# Nanobody swaps at a helix and strand site on a bacterial addiction module antitoxin

This site on a bacterial addiction module antitoxin poses a mixed chemical problem. Greasy side chains, including Phe7, Phe12, Leu15 and Val30, lie among lysines and glutamines and beside a strand with backbone groups available for hydrogen bonding. A binder has to cover the former while accommodating the latter. All structures and binding effects here are computed estimates, untested by experiment.

Target sequence: MTYQVEFTKKAFKQLGKLSKDLQQKIKTKVQELADNPRHSGVVKLENSDDRYRIRIGDYRVLYEIEDDLLIVSVIRVGHRRDVYRNE

Starting nanobody: QVQLVESGGGSVQAGGSLRLSCAASGYDLFFMAVGWFRQAPGKEREGVAALGGIGGATYYADSVKGRFTVSLDNAKNTVYLQMNSLKPEDTALYYCAASPRGPVSLYILDVYDYWGQGTQVTVSA

Computed backbone of the complex, before any changes:
Amino acid sequence: MTYQVEFTKKAFKQLGKLSKDLQQKIKTKVQELADNPRHSGVVKLENSDDRYRIRIGDYRVLYEIEDDLLIVSVIRVGHRRDVYRNE
Amino acid sequence: QVQLVESGGGSVQAGGSLRLSCAASGYDLFFMAVGWFRQAPGKEREGVAALGGIGGATYYADSVKGRFTVSLDNAKNTVYLQMNSLKPEDTALYYCAASPRGPVSLYILDVYDYWGQGTQVTVSA
Repeated sequence: MTYQVEFTKKAFKQLGKLSKDLQQKIKTKVQELADNPRHSGVVKLENSDDRYRIRIGDYRVLYEIEDDLLIVSVIRVGHRRDVYRNE
Repeated sequence: QVQLVESGGGSVQAGGSLRLSCAASGYDLFFMAVGWFRQAPGKEREGVAALGGIGGATYYADSVKGRFTVSLDNAKNTVYLQMNSLKPEDTALYYCAASPRGPVSLYILDVYDYWGQGTQVTVSA
């Protein structure tokens, strides 16, 4: 069963600011989410019903899962210092 | 700024083939969904084929199924539309469109944030 991965406008803009090397690493990781958005490398965030993150070095990809629609929505991409801030 | 440029259009006799290209700059198409649309003179723009975003499927209009194939070349940041067994009714201005949001649609054009200027395909009997 395959999930479709999409990006919010904010996450899309954040991703575009990252280096090409980091974007390449993120490609691999988001493809894994399409196959299994709850694989062993994923952490479910506390204080959130449906928020998860994956780690790439010092960077994080935050996402939500909508199982009824088979959608993974990437909501934030950024450095671990910044990605969890409320905005 | 994402920019899309179509190429590969031209004139061909019925039964022939063409391959359209949609080259992107300013962002990696891997992270985007891409659709191909066409507009014949005096008609509304219609969806032809789409490649969904990551994990998404391919979609084709009934009129082109089995004849057209959409694909992505990540190394060239380019989406192709391979058009085989062309018919005069395929004559149109062909556009590519892209969106970071999914799922894509062949029917709802507002989902696409970026559009190319189009490339003309003319199929003579």

Residues are numbered sequentially along each chain, without an antibody scheme. Swaps always refer to the binder, and each was made in, and compared with, the best design so far.

## Loop contacts with Lys9 and the helical face

In trial 1, the CDR3 swap R101F was predicted to be destabilizing for binding. Binder Arg101 had sat near the like-charged target Lys9, yet removing that apparent repulsion left no reliable binding pose. The contacts did not explain why, and arginine stayed.

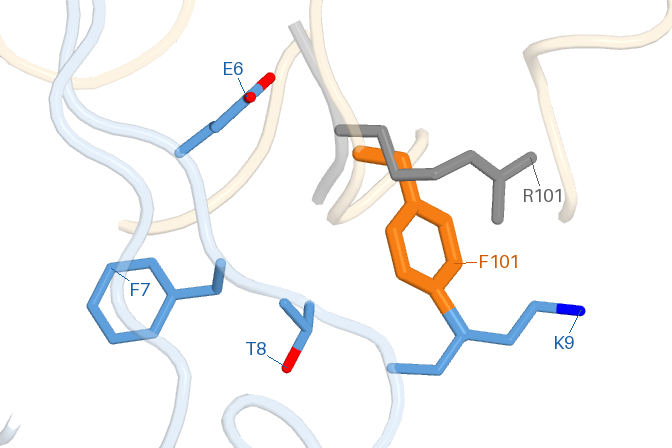
R101F near target Glu6, Phe7 and Lys9, with the old side chain gray, the new one orange and target residues blue. Only one of the repeated predictions is pictured each time, with dashes for its possible hydrogen bonds; a bond that most other predictions lack is treated as absent in the text.

In trial 2, F31Q shifted predicted binding sharply for the worse and was dropped. The CDR1 phenylalanine had rested against target Phe7, Leu15, Gln23 and Lys27. The variant could not be placed with confidence, probably because an amide replaces that broad nonpolar surface poorly.

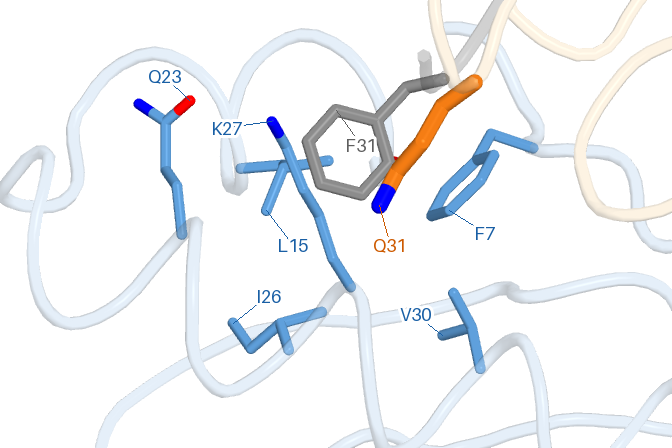
F31Q laid onto the earlier pose, with target Phe7, Leu15, Gln23 and Lys27.

Trial 3, D28P, amounted to a large predicted loss and was discarded. Asp28 in CDR1 had formed a salt bridge with target Lys27. Proline removes the charge and constrains the backbone, and either effect could explain why no dependable pose emerged.

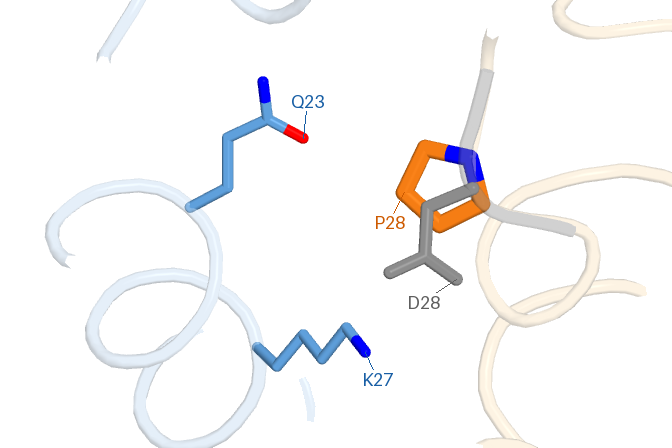
D28P laid onto the earlier pose, beside target Gln23 and Lys27.

The variant in trial 4, F31N, was modeled as strongly destabilizing and was set aside. Like glutamine, asparagine gave no trustworthy pose, again suggesting that the patch around target Phe7 and Leu15 needs a large hydrophobic partner.

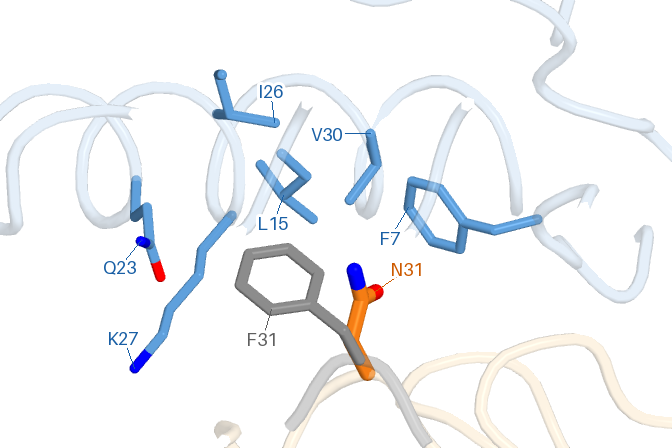
F31N laid onto the earlier pose, among target Phe7, Leu15 and Val30.

In trial 5, I54Y moved computed binding far in the unfavorable direction, so isoleucine was kept. This CDR2 residue had touched target Val5, Phe7, Val30 and Gln31 and made a backbone-to-backbone hydrogen bond with Val5. With tyrosine the pose became uncertain, perhaps because the ring was too bulky.

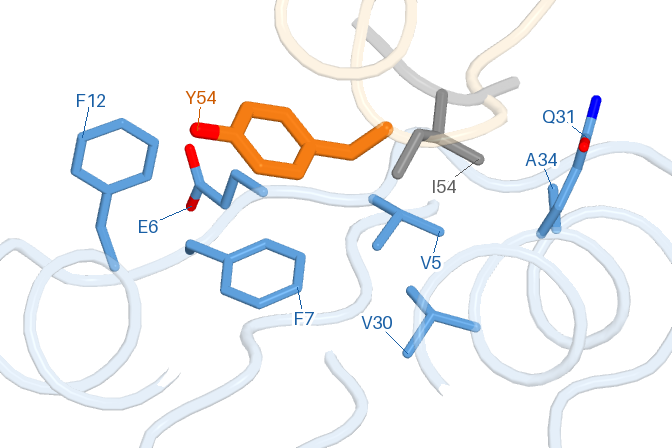
I54Y with target Val5, Phe7, Val30 and Gln31.

## The Phe12 rim and the strand edge

Trial 6, Y27I, was a predicted gain and was carried forward. Tyr27 in CDR1 had contacted target Phe12, Leu15 and Gly16 and hydrogen-bonded to the Phe12 backbone, whereas isoleucine only packed against Phe12. Binder Phe31 also lost touch with target Gln23, and binder Ile54 with target Phe7. These losses did not account for the improvement.

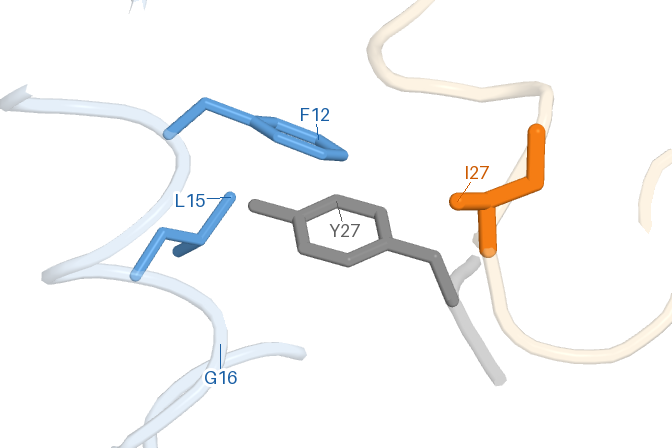
Y27I beside target Phe12, Leu15 and Gly16.

In trial 7, G52I was computed to be strongly destabilizing and was rejected. Gly52 in CDR2 had only grazed target Gln4, and the variant had no well-defined pose. The loop may lack room for a branched side chain, or may need glycine's backbone freedom.

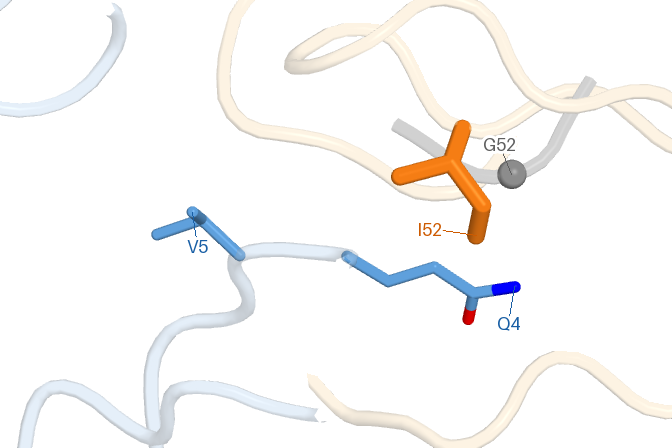
G52I near target Gln4 and Val5.

In trial 8, R101Y shifted predicted binding steeply downward and was not retained. Like phenylalanine, tyrosine removed the positive charge near target Lys9 but yielded no credible pose, suggesting that aromatic rings suit this position poorly.

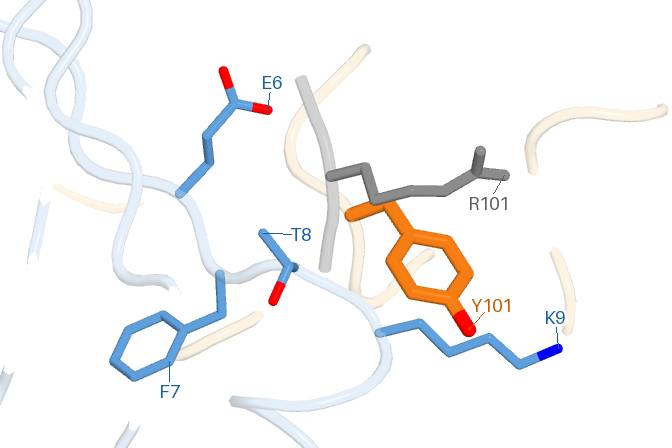
R101Y alongside target Glu6 through Lys9.

Trial 9, I54F, was a large modeled loss and was dropped. Isoleucine had fitted against target Val5, Val30 and Gln31, while the variant could not be reliably positioned. Since both rings fared badly, their size or shape was a likelier cause than the tyrosine hydroxyl.

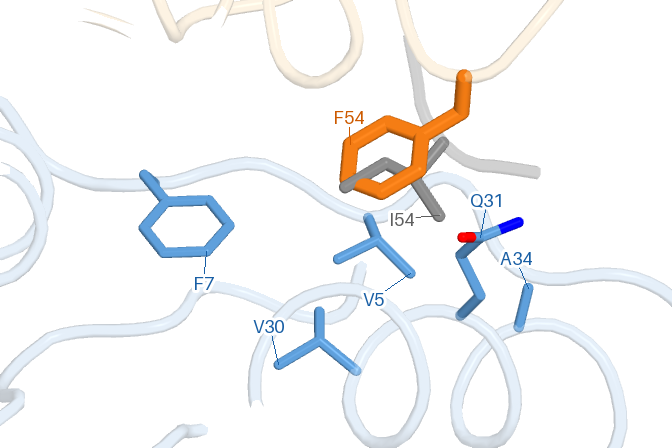
I54F among target Val5, Val30 and Gln31.

In trial 10, the CDR2 swap G55T was predicted to be stabilizing and joined the best design so far. Glycine had brushed target Thr2, Tyr3, Gln4 and Ala34, and threonine packed against Thr2. The backbone of binder Ile54 exchanged its hydrogen bond with target Val5 for one with Gln31, and binder Tyr59 gained one to target Gln4. The benefit may have come from this resettling as well as the added packing.

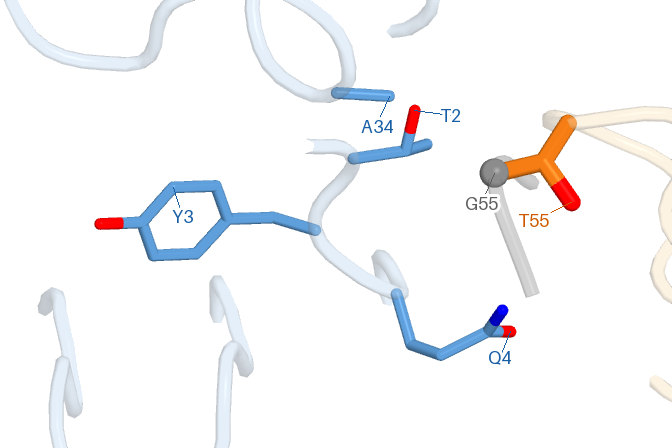
G55T near target Thr2, Tyr3, Gln4 and Ala34.

## CDR3 margins and the CDR1 surface

In trial 11, R101K shifted predicted binding unfavorably, and arginine again remained. By this stage Arg101 only skimmed target Glu6 and Phe7, as did lysine. The contacts gave no reason for the difference, but positive charge alone was apparently insufficient.

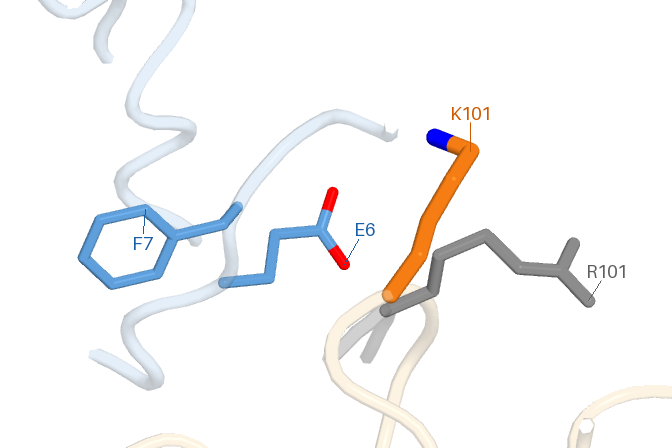
R101K next to target Glu6 and Phe7.

Trial 12, Y114F, was a non-event for modeled binding and was not adopted. The CDR3 tyrosine had lightly touched target Phe12, and phenylalanine made no consistent target contact. The hydroxyl seemed to contribute little.

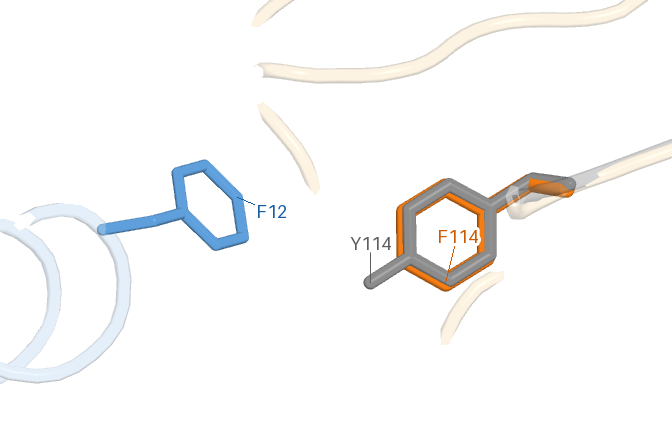
Y114F near target Phe12.

In trial 13, F30N was predicted to be strongly destabilizing and was discarded. The CDR1 ring had lain against target Lys27 and Gln31, whose side chains offer nonpolar stems beneath their polar tips. Asparagine, which gave no secure pose, was probably too small and polar to cover them.

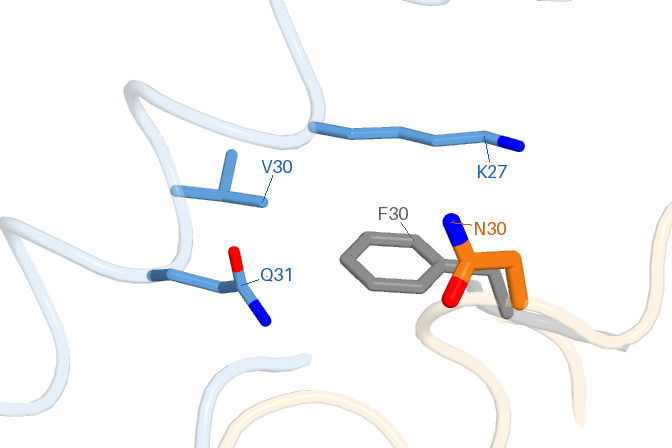
F30N laid onto the earlier pose, with target Lys27, Val30 and Gln31.

In trial 14, I27Q shifted predicted binding strongly for the better and was kept. Glutamine preserved the packing against target Phe12 and added a hydrogen bond to its backbone, while binder framework residue Val2 also came against Phe12. Tyrosine had made such a bond too, so the advantage may have lain in combining a polar tip with a slimmer, flexible chain.

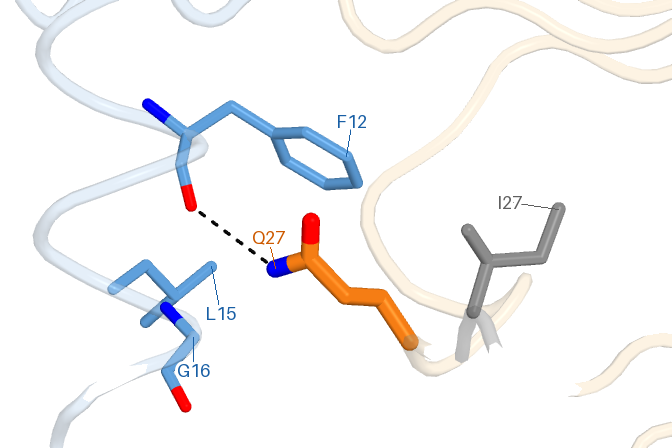
I27Q with target Phe12, Leu15 and Gly16.

Trial 15, P103R, made no appreciable difference to computed binding, so proline stayed. This CDR3 residue had had only glancing contact with target Gln4 and Glu6. Arginine formed a salt bridge with Glu6 and packed against target Ile71, but the backbone of binder Gly102 lost its hydrogen bond to Glu6. The gains and the loss may have canceled.

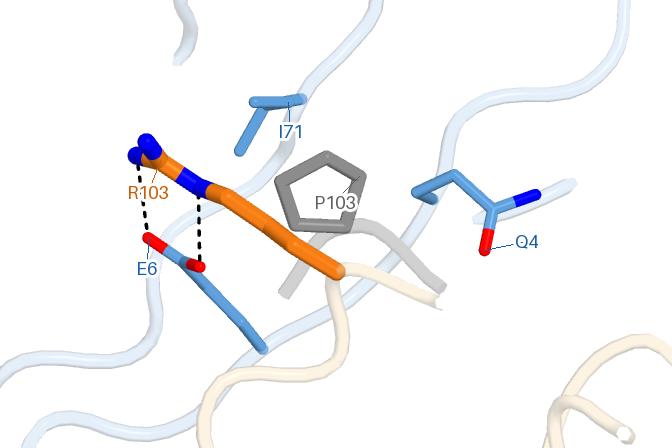
P103R near target Gln4, Glu6 and Ile71.

In trial 16, Q27F was modeled as destabilizing and was rejected. Phenylalanine still leaned on target Phe12 but could not hydrogen-bond to its backbone. The result was consistent with this position preferring a flexible polar chain to a ring.

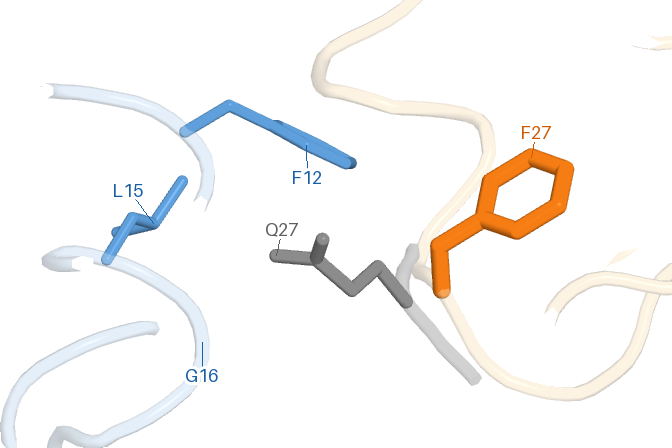
Q27F beside target Phe12, Leu15 and Gly16.

In trial 17, F30Y lowered predicted binding substantially and was dropped. Tyrosine kept the contact with target Lys27 and hydrogen-bonded to its backbone, but no longer packed against target Gln31. The backbone bond from binder Ile54 to Gln31 also disappeared. Accommodating the hydroxyl seems to have cost more than it returned.

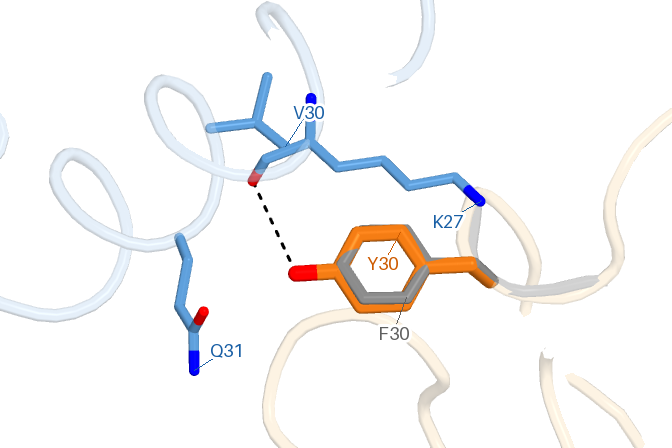
F30Y with target Lys27, Val30 and Gln31.

Trial 18, G102A, was a predicted gain and was retained. Alanine kept this CDR3 position's backbone hydrogen bond to target Glu6 and added packing against Glu6 and Ile71, plausibly filling a small gap. The backbone of binder Val104 gained a bond to target Gln4. Binder Gln27 lost its bond to the target Phe12 backbone, so that bond appeared dispensable in this design.

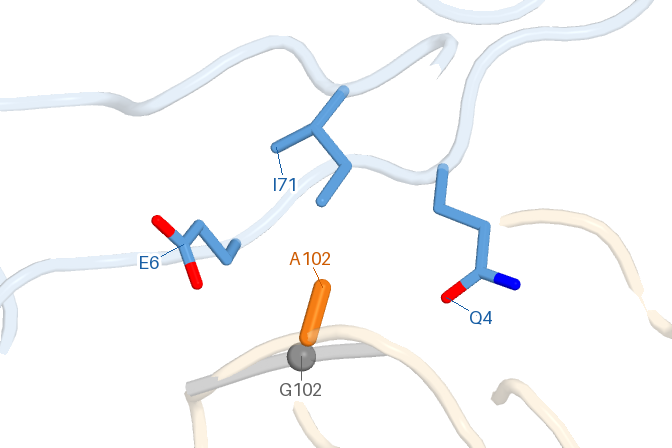
G102A near target Gln4, Glu6 and Ile71.

## The assembled interface

The best design overall carried Y27Q + G55T + G102A. It had a confidently modeled interface and was predicted to bind far better than the starting nanobody.

Final nanobody: QVQLVESGGGSVQAGGSLRLSCAASGQDLFFMAVGWFRQAPGKEREGVAALGGITGATYYADSVKGRFTVSLDNAKNTVYLQMNSLKPEDTALYYCAASPRAPVSLYILDVYDYWGQGTQVTVSA

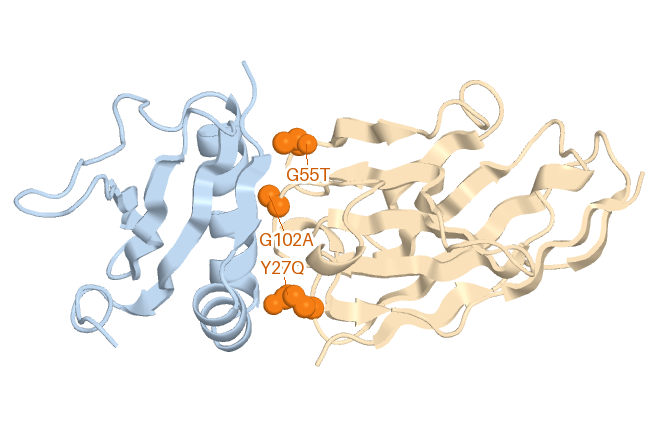
The final complex, with the target pale blue, the binder pale orange and side chains that differ from the start as orange spheres.

The predictions favor a binder anchored on the target helices by Phe30, Phe31 and a branched aliphatic Ile54, with Asp28 pairing with target Lys27. Around target Phe12, they favor glutamine at binder position 27, alongside packing from binder Val2, Met32, Pro100 and Tyr114. Along the target strand and its neighboring loop, they favor modest additions, Thr55 and Ala102, together with hydrogen bonds from the CDR3 backbone to target Gln4, Glu6 and Phe7.

In the binder, the models argue against amides at 30 or 31, tyrosine at 30, rings at 54, proline at 28 and isoleucine at 52. They also prefer Arg101 to every replacement tried, despite its sparse contacts. A new hydrogen bond or salt bridge did not by itself improve predicted binding when existing contacts were lost along with it.